How does a small binder grip a surface that is partly oily and partly charged? The site on this target, a helix-turn-helix protein from Hyphomicrobiales, mixes tryptophan and leucine with acidic and basic side chains and stretches of loop. Covering the oily parts releases water, but any polar group buried along the way needs a new partner.

The target sequence: MVTARQIRAARAWLGWSQQDLADRSKVAKRTIAEFELGNRVPYDRTLRDLKEALEAAGIIFQFDGMSGTGISGPSEQLGRRLIEGTDGN

The starting binder, a 119-residue nanobody: QVQLQESGGGLVQAGGSLRLSCAASGTTLRLYGMGWYRQAPGKQREWVAGIFPLGILKYADFVKGRFTISRDNAKNTVFLQMNSLKPEDTAVYYCNRVNYFTKEGDGPWGKGTQVTVSS

Backbone model:
């Protein structure tokens, strides 16, 4: 099960706001915001929708057993854009 | 509802160039991987190129540097610049939203745009 920390980290990696993730996943922004604040745990289907939206964009979620431990981002063709800092985070 | 409209195809001589366009409505392209696919007569549709969030580009091996995918997020449009065209590139070209790992399209297919390369 993806964690709130993993969702927040994946959004940041992609440069996405909560609204961007809402638009991409069809999950309400308030649901995402409350999950990331630790106020509410969405239904499993909703967590799956968030996970799948981020995976389709190239995010890999890492687990140790059932525990979410991190994320990996998409690969880029090296040396073409990031050296100039045009797409910095 | 998502709609994708391909344009820019045509008849060209071998060695020539074309630029394909894919205009989208009902979706925000910035948030999706976008890809080009092609289907020649009697063949299965195959992935050609993809552009993903943060500007990551991927190409099928047969492209061999001849094609360049790009996107204009303000215009909600994806492009495929095709250079050094060969008769083997003759196909109907389609765009779609693409999954980073599987390369599968996940939206509706448009009518495509015909590219015909004569020898």
């Amino acid at each position: 099960m993806v964690t709130a920390r993993q969702i927040r980290a994946a959004r940041a990696w992609l440069g996405w706001s909560q609204q961007d993730l809402a638009d991409r996943s069809k999950v309400a922004k308030r649901t995402i915001a409350e999950f990331e604040l630790g106020n509410r745990v969405p239904y499993d289907r909703t967590l799956r929708d968030l996970k799948e939206a981020l995976e389709a964009a190239g995010i890999i979620f890492q687990f140790d057993g059932m525990s979410g431990t991190g994320i990996s981002g998409p690969s880029e063709q090296l040396g073409r854009r990031l050296i100039e800092g045009t797409d910095g985070n | 509802q998502v709609q994708l409209q391909e344009s820019g195809g045509g008849l060209v001589q071998a060695g020539g160039s074309l630029r394909l366009s894919c205009a989208a409505s009902g979706t925000t392209l910035r948030l999706y991987g976008m890809g080009w696919y092609r289907q020649a007569p009697g063949k299965q549709r195959e992935w050609v190129a993809g552009i993903f969030p943060l500007g990551i580009l991927k190409y099928a091996d047969f492209v061999k540097g001849r094609f360049t995918i790009s996107r204009d997020n303000a215009k909600n449009t994806v492009f495929l610049q095709m250079n050094s065209l060969k008769p083997e590139d003759t196909a109907v070209y389609y765009c779609n939203r693409v999954n980073y790992f599987t390369k599968e399209g996940d939206g509706p297919w448009g009518k495509g745009t015909q590219v015909t390369v004569s020898s």

Residues are numbered sequentially along each chain, not by an antibody scheme. All structures and changes in binding here are computed, not measured. Each mutant is built on, and compared with, the best design so far, called the parent. Mutations are always in the binder.

## Positions 30, 31, 54 and 57

Is the mutant with R30G, L31Y, L54D and L57V an improvement over the parent? No, it is predicted to be a large step backward.

In the parent, R30 in CDR1 forms a salt bridge with target D20, and L31 lies against target W16, D20 and R24. In CDR2, L54 covers target W13 and L14, while L57 makes no lasting contact. The mutant cannot be placed reliably. Removing the salt bridge and putting a carboxylate beside oily residues are both plausible costs, but the mutations cannot be judged separately.

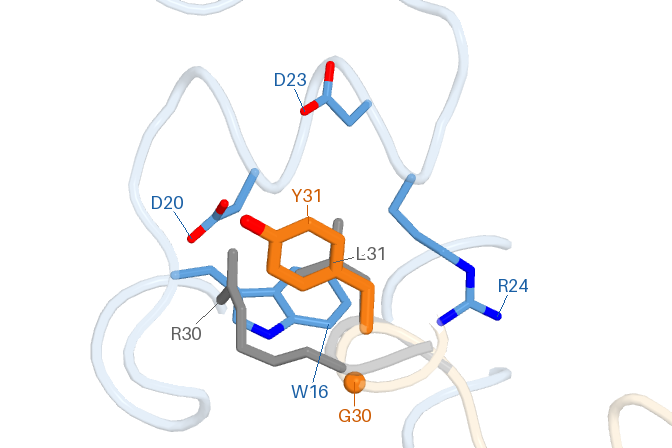
L31Y and R30G near target W16, D20, D23 and R24, with the mutant laid onto the parent's pose, old side chains gray, new ones orange and target residues blue. Only one of the repeated predictions is pictured each time, with dashes for its possible hydrogen bonds; some don't hold up in repeat predictions, and the text doesn't count them.

## Position 56

Which direction does affinity move with I56Q? Nowhere; the predicted value stays about where it was.

I56 in CDR2 rests against target P74 and E76. The more polar glutamine only grazes P74, and the binder settles differently. The isoleucine's contacts seem dispensable, but with no gain the parent stays.

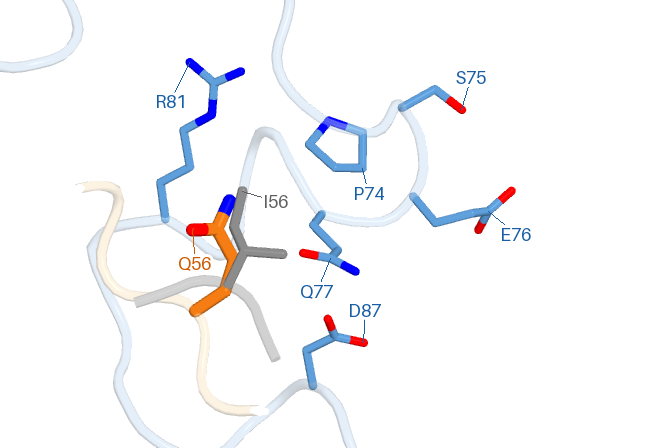
I56Q near target P74, S75, E76 and Q77.

## Positions 53, 56, 57 and 100

How is binding affected by P53Y, I56Y, L57T and Y100F together? Negatively, the model predicts.

The parent's P53 sits against target W16 and A57. Y100 in CDR3 lies over target G58 and P74, with a backbone-to-backbone hydrogen bond to target A56. The mutant has no dependable placement. The new tyrosines in CDR2 may crowd the interface, though no single mutation can be blamed.

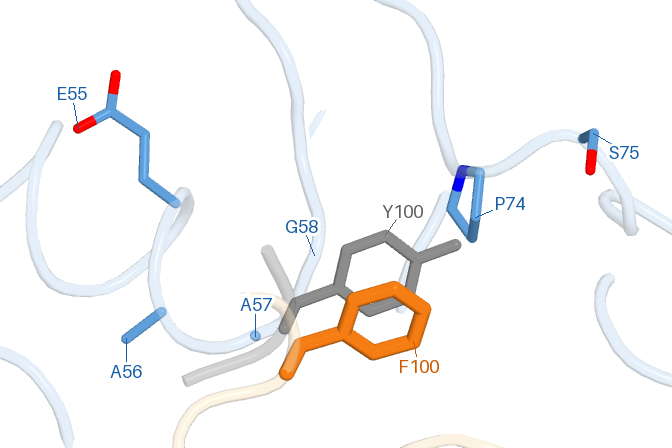
Y100F near target A56, A57, G58 and P74.

## Position 59

Does Y59L improve on the parent? No, its predicted binding is on par.

Neither side chain at this CDR2 position keeps in touch with the target. The binder moves and its L54 picks up target G58, to no evident benefit, so Y59 stays.

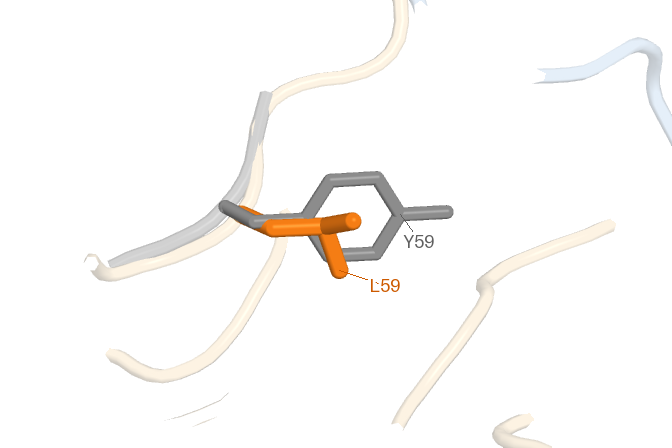
Y59L, with the parent laid onto the new pose and no target residue close enough to draw.

## Position 100

Which way does affinity go with Y100Q? Sharply downward, in the prediction.

The tyrosine offers a broad, flat face to target G58 and P74, and the model finds no convincing pose with glutamine. Glutamine has the same backbone atoms for bonding to target A56, which suggests that the ring helps hold the loop where that bond can form.

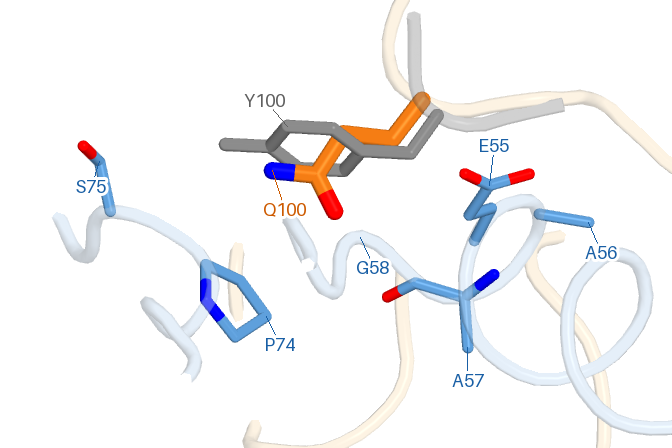
Y100Q near target A56, G58 and P74, with the mutant laid onto the parent's pose.

## Position 32

What does Y32E do to binding? It is predicted to weaken it.

Y32 in CDR1 leans against target R24. A glutamate might seem a natural partner for arginine, yet the resulting pose is too uncertain to read. An aromatic face may suit R24 better, and the acidic target D20 and D23 nearby could repel a carboxylate.

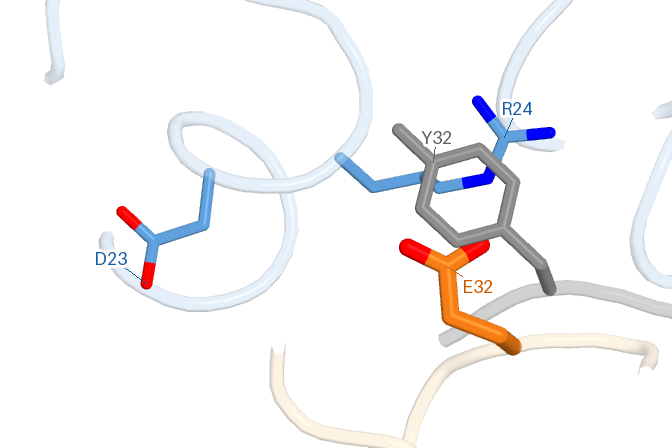
Y32E near target D23 and R24.

## Position 53

Is P53V an improvement over the parent? Yes, a predicted improvement, and this mutant becomes the parent.

Proline touches target W16 and A57; valine keeps only W16 as the binder repositions. The contacts alone do not explain the gain. Valine remains small and hydrophobic while freeing the backbone from proline's ring, which may let CDR2 settle better.

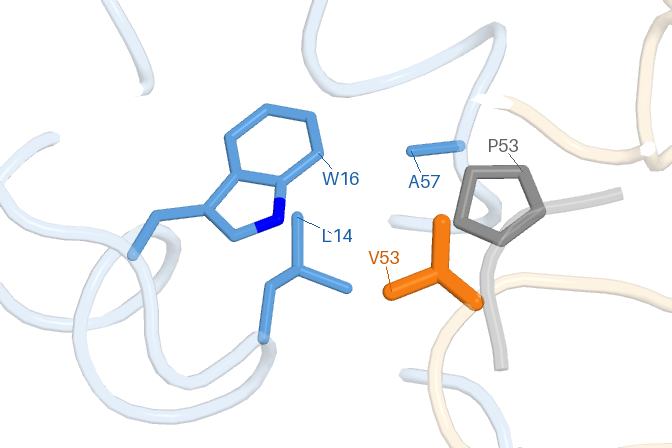
P53V near target L14, W16 and A57.

## Position 59 with V53 in place

Where does affinity move with Y59L on this parent? It stays put in the prediction.

The binder's placement changes, but again neither residue holds a contact with the target. The position appears to lie outside the working interface, and the mutation is dropped.

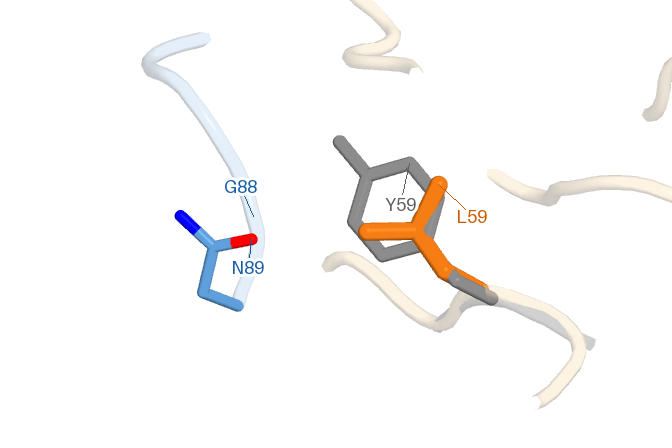
Y59L near target G88 and N89, with the parent laid onto the new pose.

## Position 100 with V53 in place

How is binding affected by Y100S? Negatively, by the model's estimate.

Serine makes a hydrogen bond to the backbone of target A56 but gives up the tyrosine's cover of target A57, G58 and P74. As the binder moves, its V53 reaches target A57, while its F101 leaves target G58 and I60. A hydrogen bond apparently cannot replace the ring, which may also steady its neighbor.

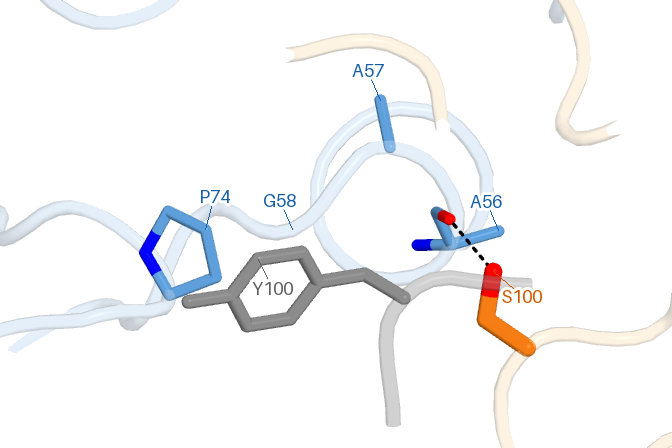
Y100S near target A56, A57, G58 and P74.

## Position 56 with V53 in place

Does I56Q improve on this parent? Yes, it is predicted to bind better, and it is carried forward.

Both isoleucine and glutamine rest against target P74, although the binder's seating changes, so the contacts at this position offer little explanation. The same mutation is neutral alongside P53, so its value seems to depend on how the rest of CDR2 sits.

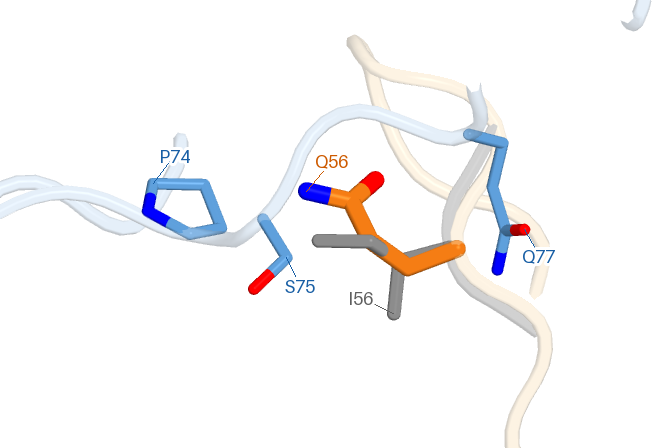
I56Q near target P74, S75 and Q77, with the parent laid onto the new pose.

## Positions 31, 32, 54 and 55

Which direction does affinity take with L31M, Y32H, L54R and G55K? Steeply downward, as computed.

M31 and H32 keep their predecessors' contacts, and K55 merely brushes target Q77. The parent's L54 now spans target L14, P74, S75 and E76, and its backbone bonds to that of target Q77. Arginine keeps that bond and adds a salt bridge to target E76 and a hydrogen bond to the backbone of target W13, but leaves P74 and S75. The new polar contacts may not repay the cost of burying a charge, though the other mutations could also be responsible.

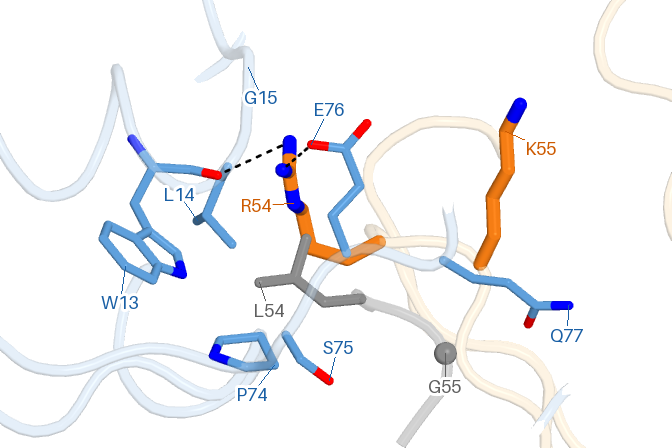
L54R and G55K near target W13, L14, E76 and Q77.

## Positions 28, 55, 57 and 98

How does binding respond to T28I, G55N, L57H and V98A? Positively, in the prediction, and all four pass into the new parent.

I28 in CDR1 reaches target D23, where threonine had no stable contact. G55 and L57 only skimmed target Q77; now N55 hydrogen-bonds to its backbone, and H57 bonds to it through its own backbone. The binder's Q56 also gains a hydrogen bond to the backbone of target S75, while A98, like valine, hardly meets target A56. Polar pairing with this target loop plausibly helps, but the credit belongs to the set.

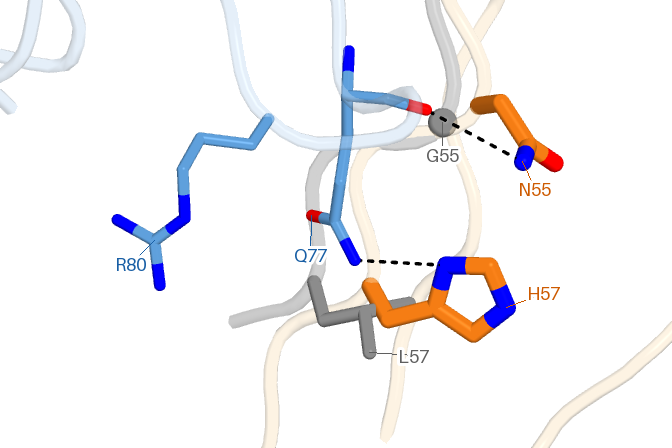
L57H and G55N near target Q77 and R80.

## Position 31

Is L31M alone an improvement? No, it is a predicted step backward.

Methionine keeps the contacts with target W16 and D20 and the hydrogen bond from its backbone to target R24. It loses leucine's close fit against R24, however, and the binder's I28 lets go of target D23. Branched leucine probably fills this space better than a slender, flexible chain.

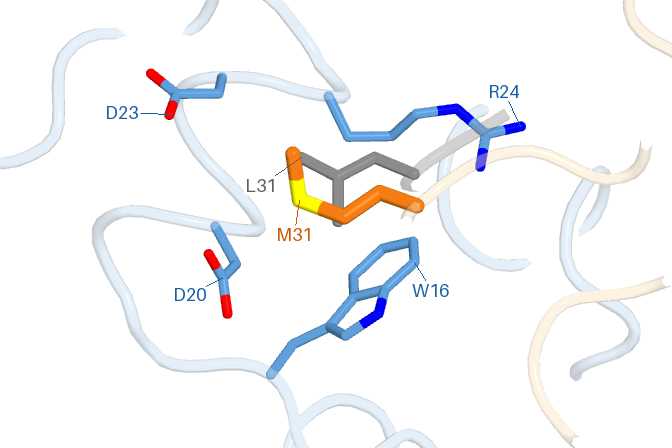
L31M near target W16, D20, D23 and R24.

## Position 100 with I28, N55, H57 and A98 in place

Which way does affinity move with Y100E? Far downward, according to the model.

Glutamate retains none of the tyrosine's contacts, including the backbone bond to target A56. The binder's Q56 also loses its bond to target S75, though V53 gains target A57. This uncharged patch offers a carboxylate little, and, as with glutamine and serine, the missing ring is the likely cost.

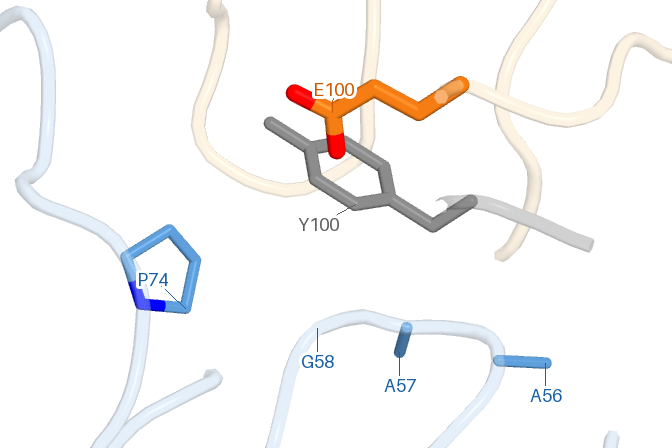
Y100E near target A56, A57, G58 and P74.

## Positions 31, 32, 53 and 54

How is binding affected by L31A, Y32L, V53L and L54R? Very negatively, the model predicts.

In the parent, these positions together cover target L14, W16 and R24, among others. Shrinking L31, removing the Y32 ring, enlarging V53 and charging position 54 leave no trustworthy pose. Each could disturb the fit, and their shares are unknown.

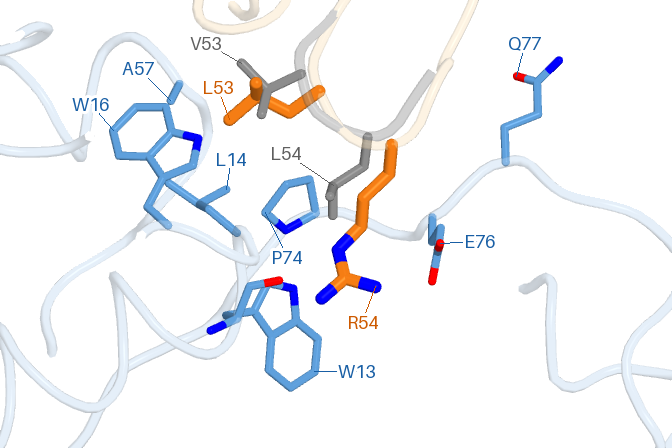
L54R and V53L near target W13, L14, W16 and E76, with the mutant laid onto the parent's pose.

## Position 99

Does N99M improve on the parent? No, the prediction is a large step backward.

N99 in CDR3 only grazes target A56, and methionine presses against it. The binder moves: V53 gains target A57, but L54 loses target S75 and E76 and its backbone bond to target Q77. A closer local contact seems to pull CDR2 away from the target loop.

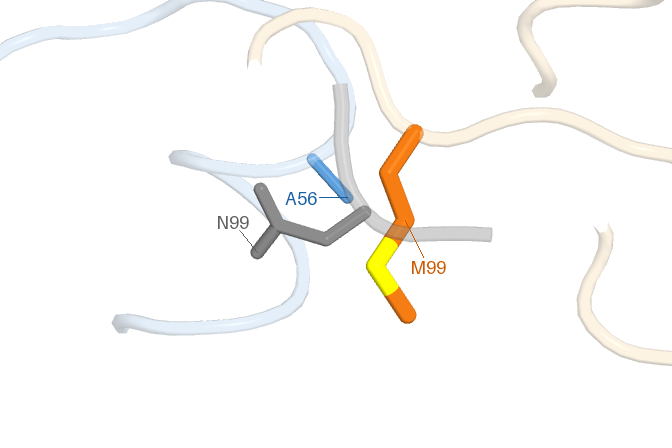
N99M beside target A56.

## Position 56 with N55 and H57 beside it

Which direction does affinity move with Q56F? Strongly downward, in the prediction.

Phenylalanine lies against target P74 but cannot make glutamine's hydrogen bond to the backbone of target S75. The binder's L54 again parts from target S75, E76 and Q77. Since isoleucine is also outdone once V53 is present, a polar side chain appears to suit this seating of CDR2.

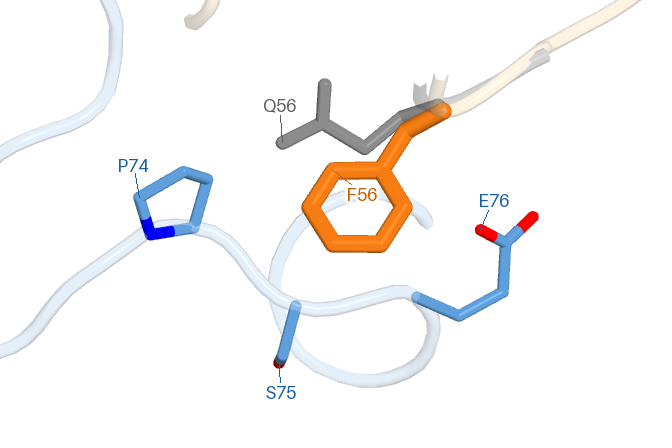
Q56F near target P74, S75 and E76, with the parent laid onto the new pose.

## Position 30

What does R30Y do to binding? It lowers the predicted affinity.

Arginine's salt bridge with target D20 gives way to a glancing contact. Tyrosine has no positive charge to offer, so the lost pairing is the likely cause, and R30 stays.

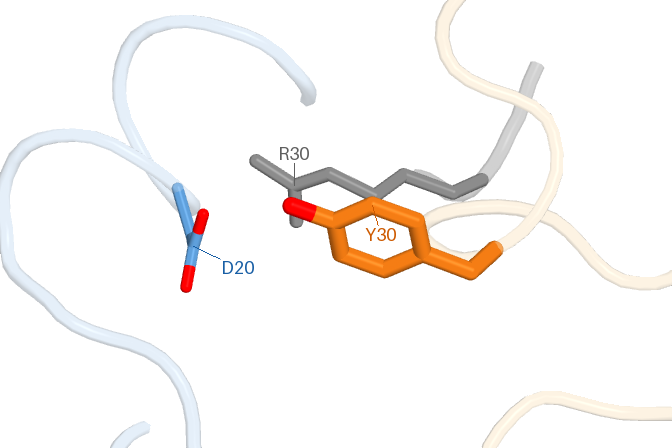
R30Y beside target D20.

## What this target wants

The best design carries T28I, P53V, G55N, I56Q, L57H and V98A. It is predicted to bind far better than the starting nanobody, with a confidently modelled interface.

Its sequence: QVQLQESGGGLVQAGGSLRLSCAASGTILRLYGMGWYRQAPGKQREWVAGIFVLNQHKYADFVKGRFTISRDNAKNTVFLQMNSLKPEDTAVYYCNRANYFTKEGDGPWGKGTQVTVSS

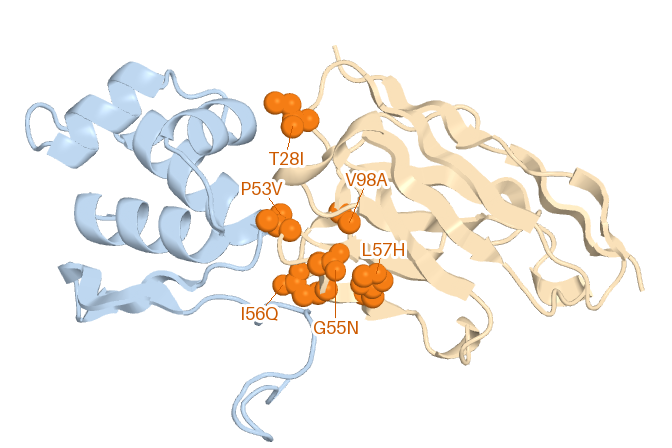
The whole final complex, with the target pale blue, the binder pale orange and side chains that differ from the start as orange spheres.

In CDR1, the predictions favor a positive charge at 30 for target D20, leucine at 31 against target W16, D20 and R24, and an aromatic ring at 32 beside R24. In CDR3, they favor tyrosine at 100 over target A57, G58 and P74, with its backbone bonded to target A56 and F101 alongside on target G58 and I60.

In CDR2, they favor a small hydrophobic residue at 53 against target L14 and W16, followed by L54 reaching from L14 to the target loop. Polar residues at 55 to 57 hydrogen-bond to target S75 and Q77, although N55 and H57, like I28, are supported only as part of a group.

The predictions argue against small or flexible polar side chains at 100, glutamate at 32, tyrosine at 30, methionine at 31 or 99, and phenylalanine at 56. Charges at 54 appear only in combined mutants, all of which fare poorly. An added contact is not favored when it costs CDR2 its hold on the target loop from S75 to Q77.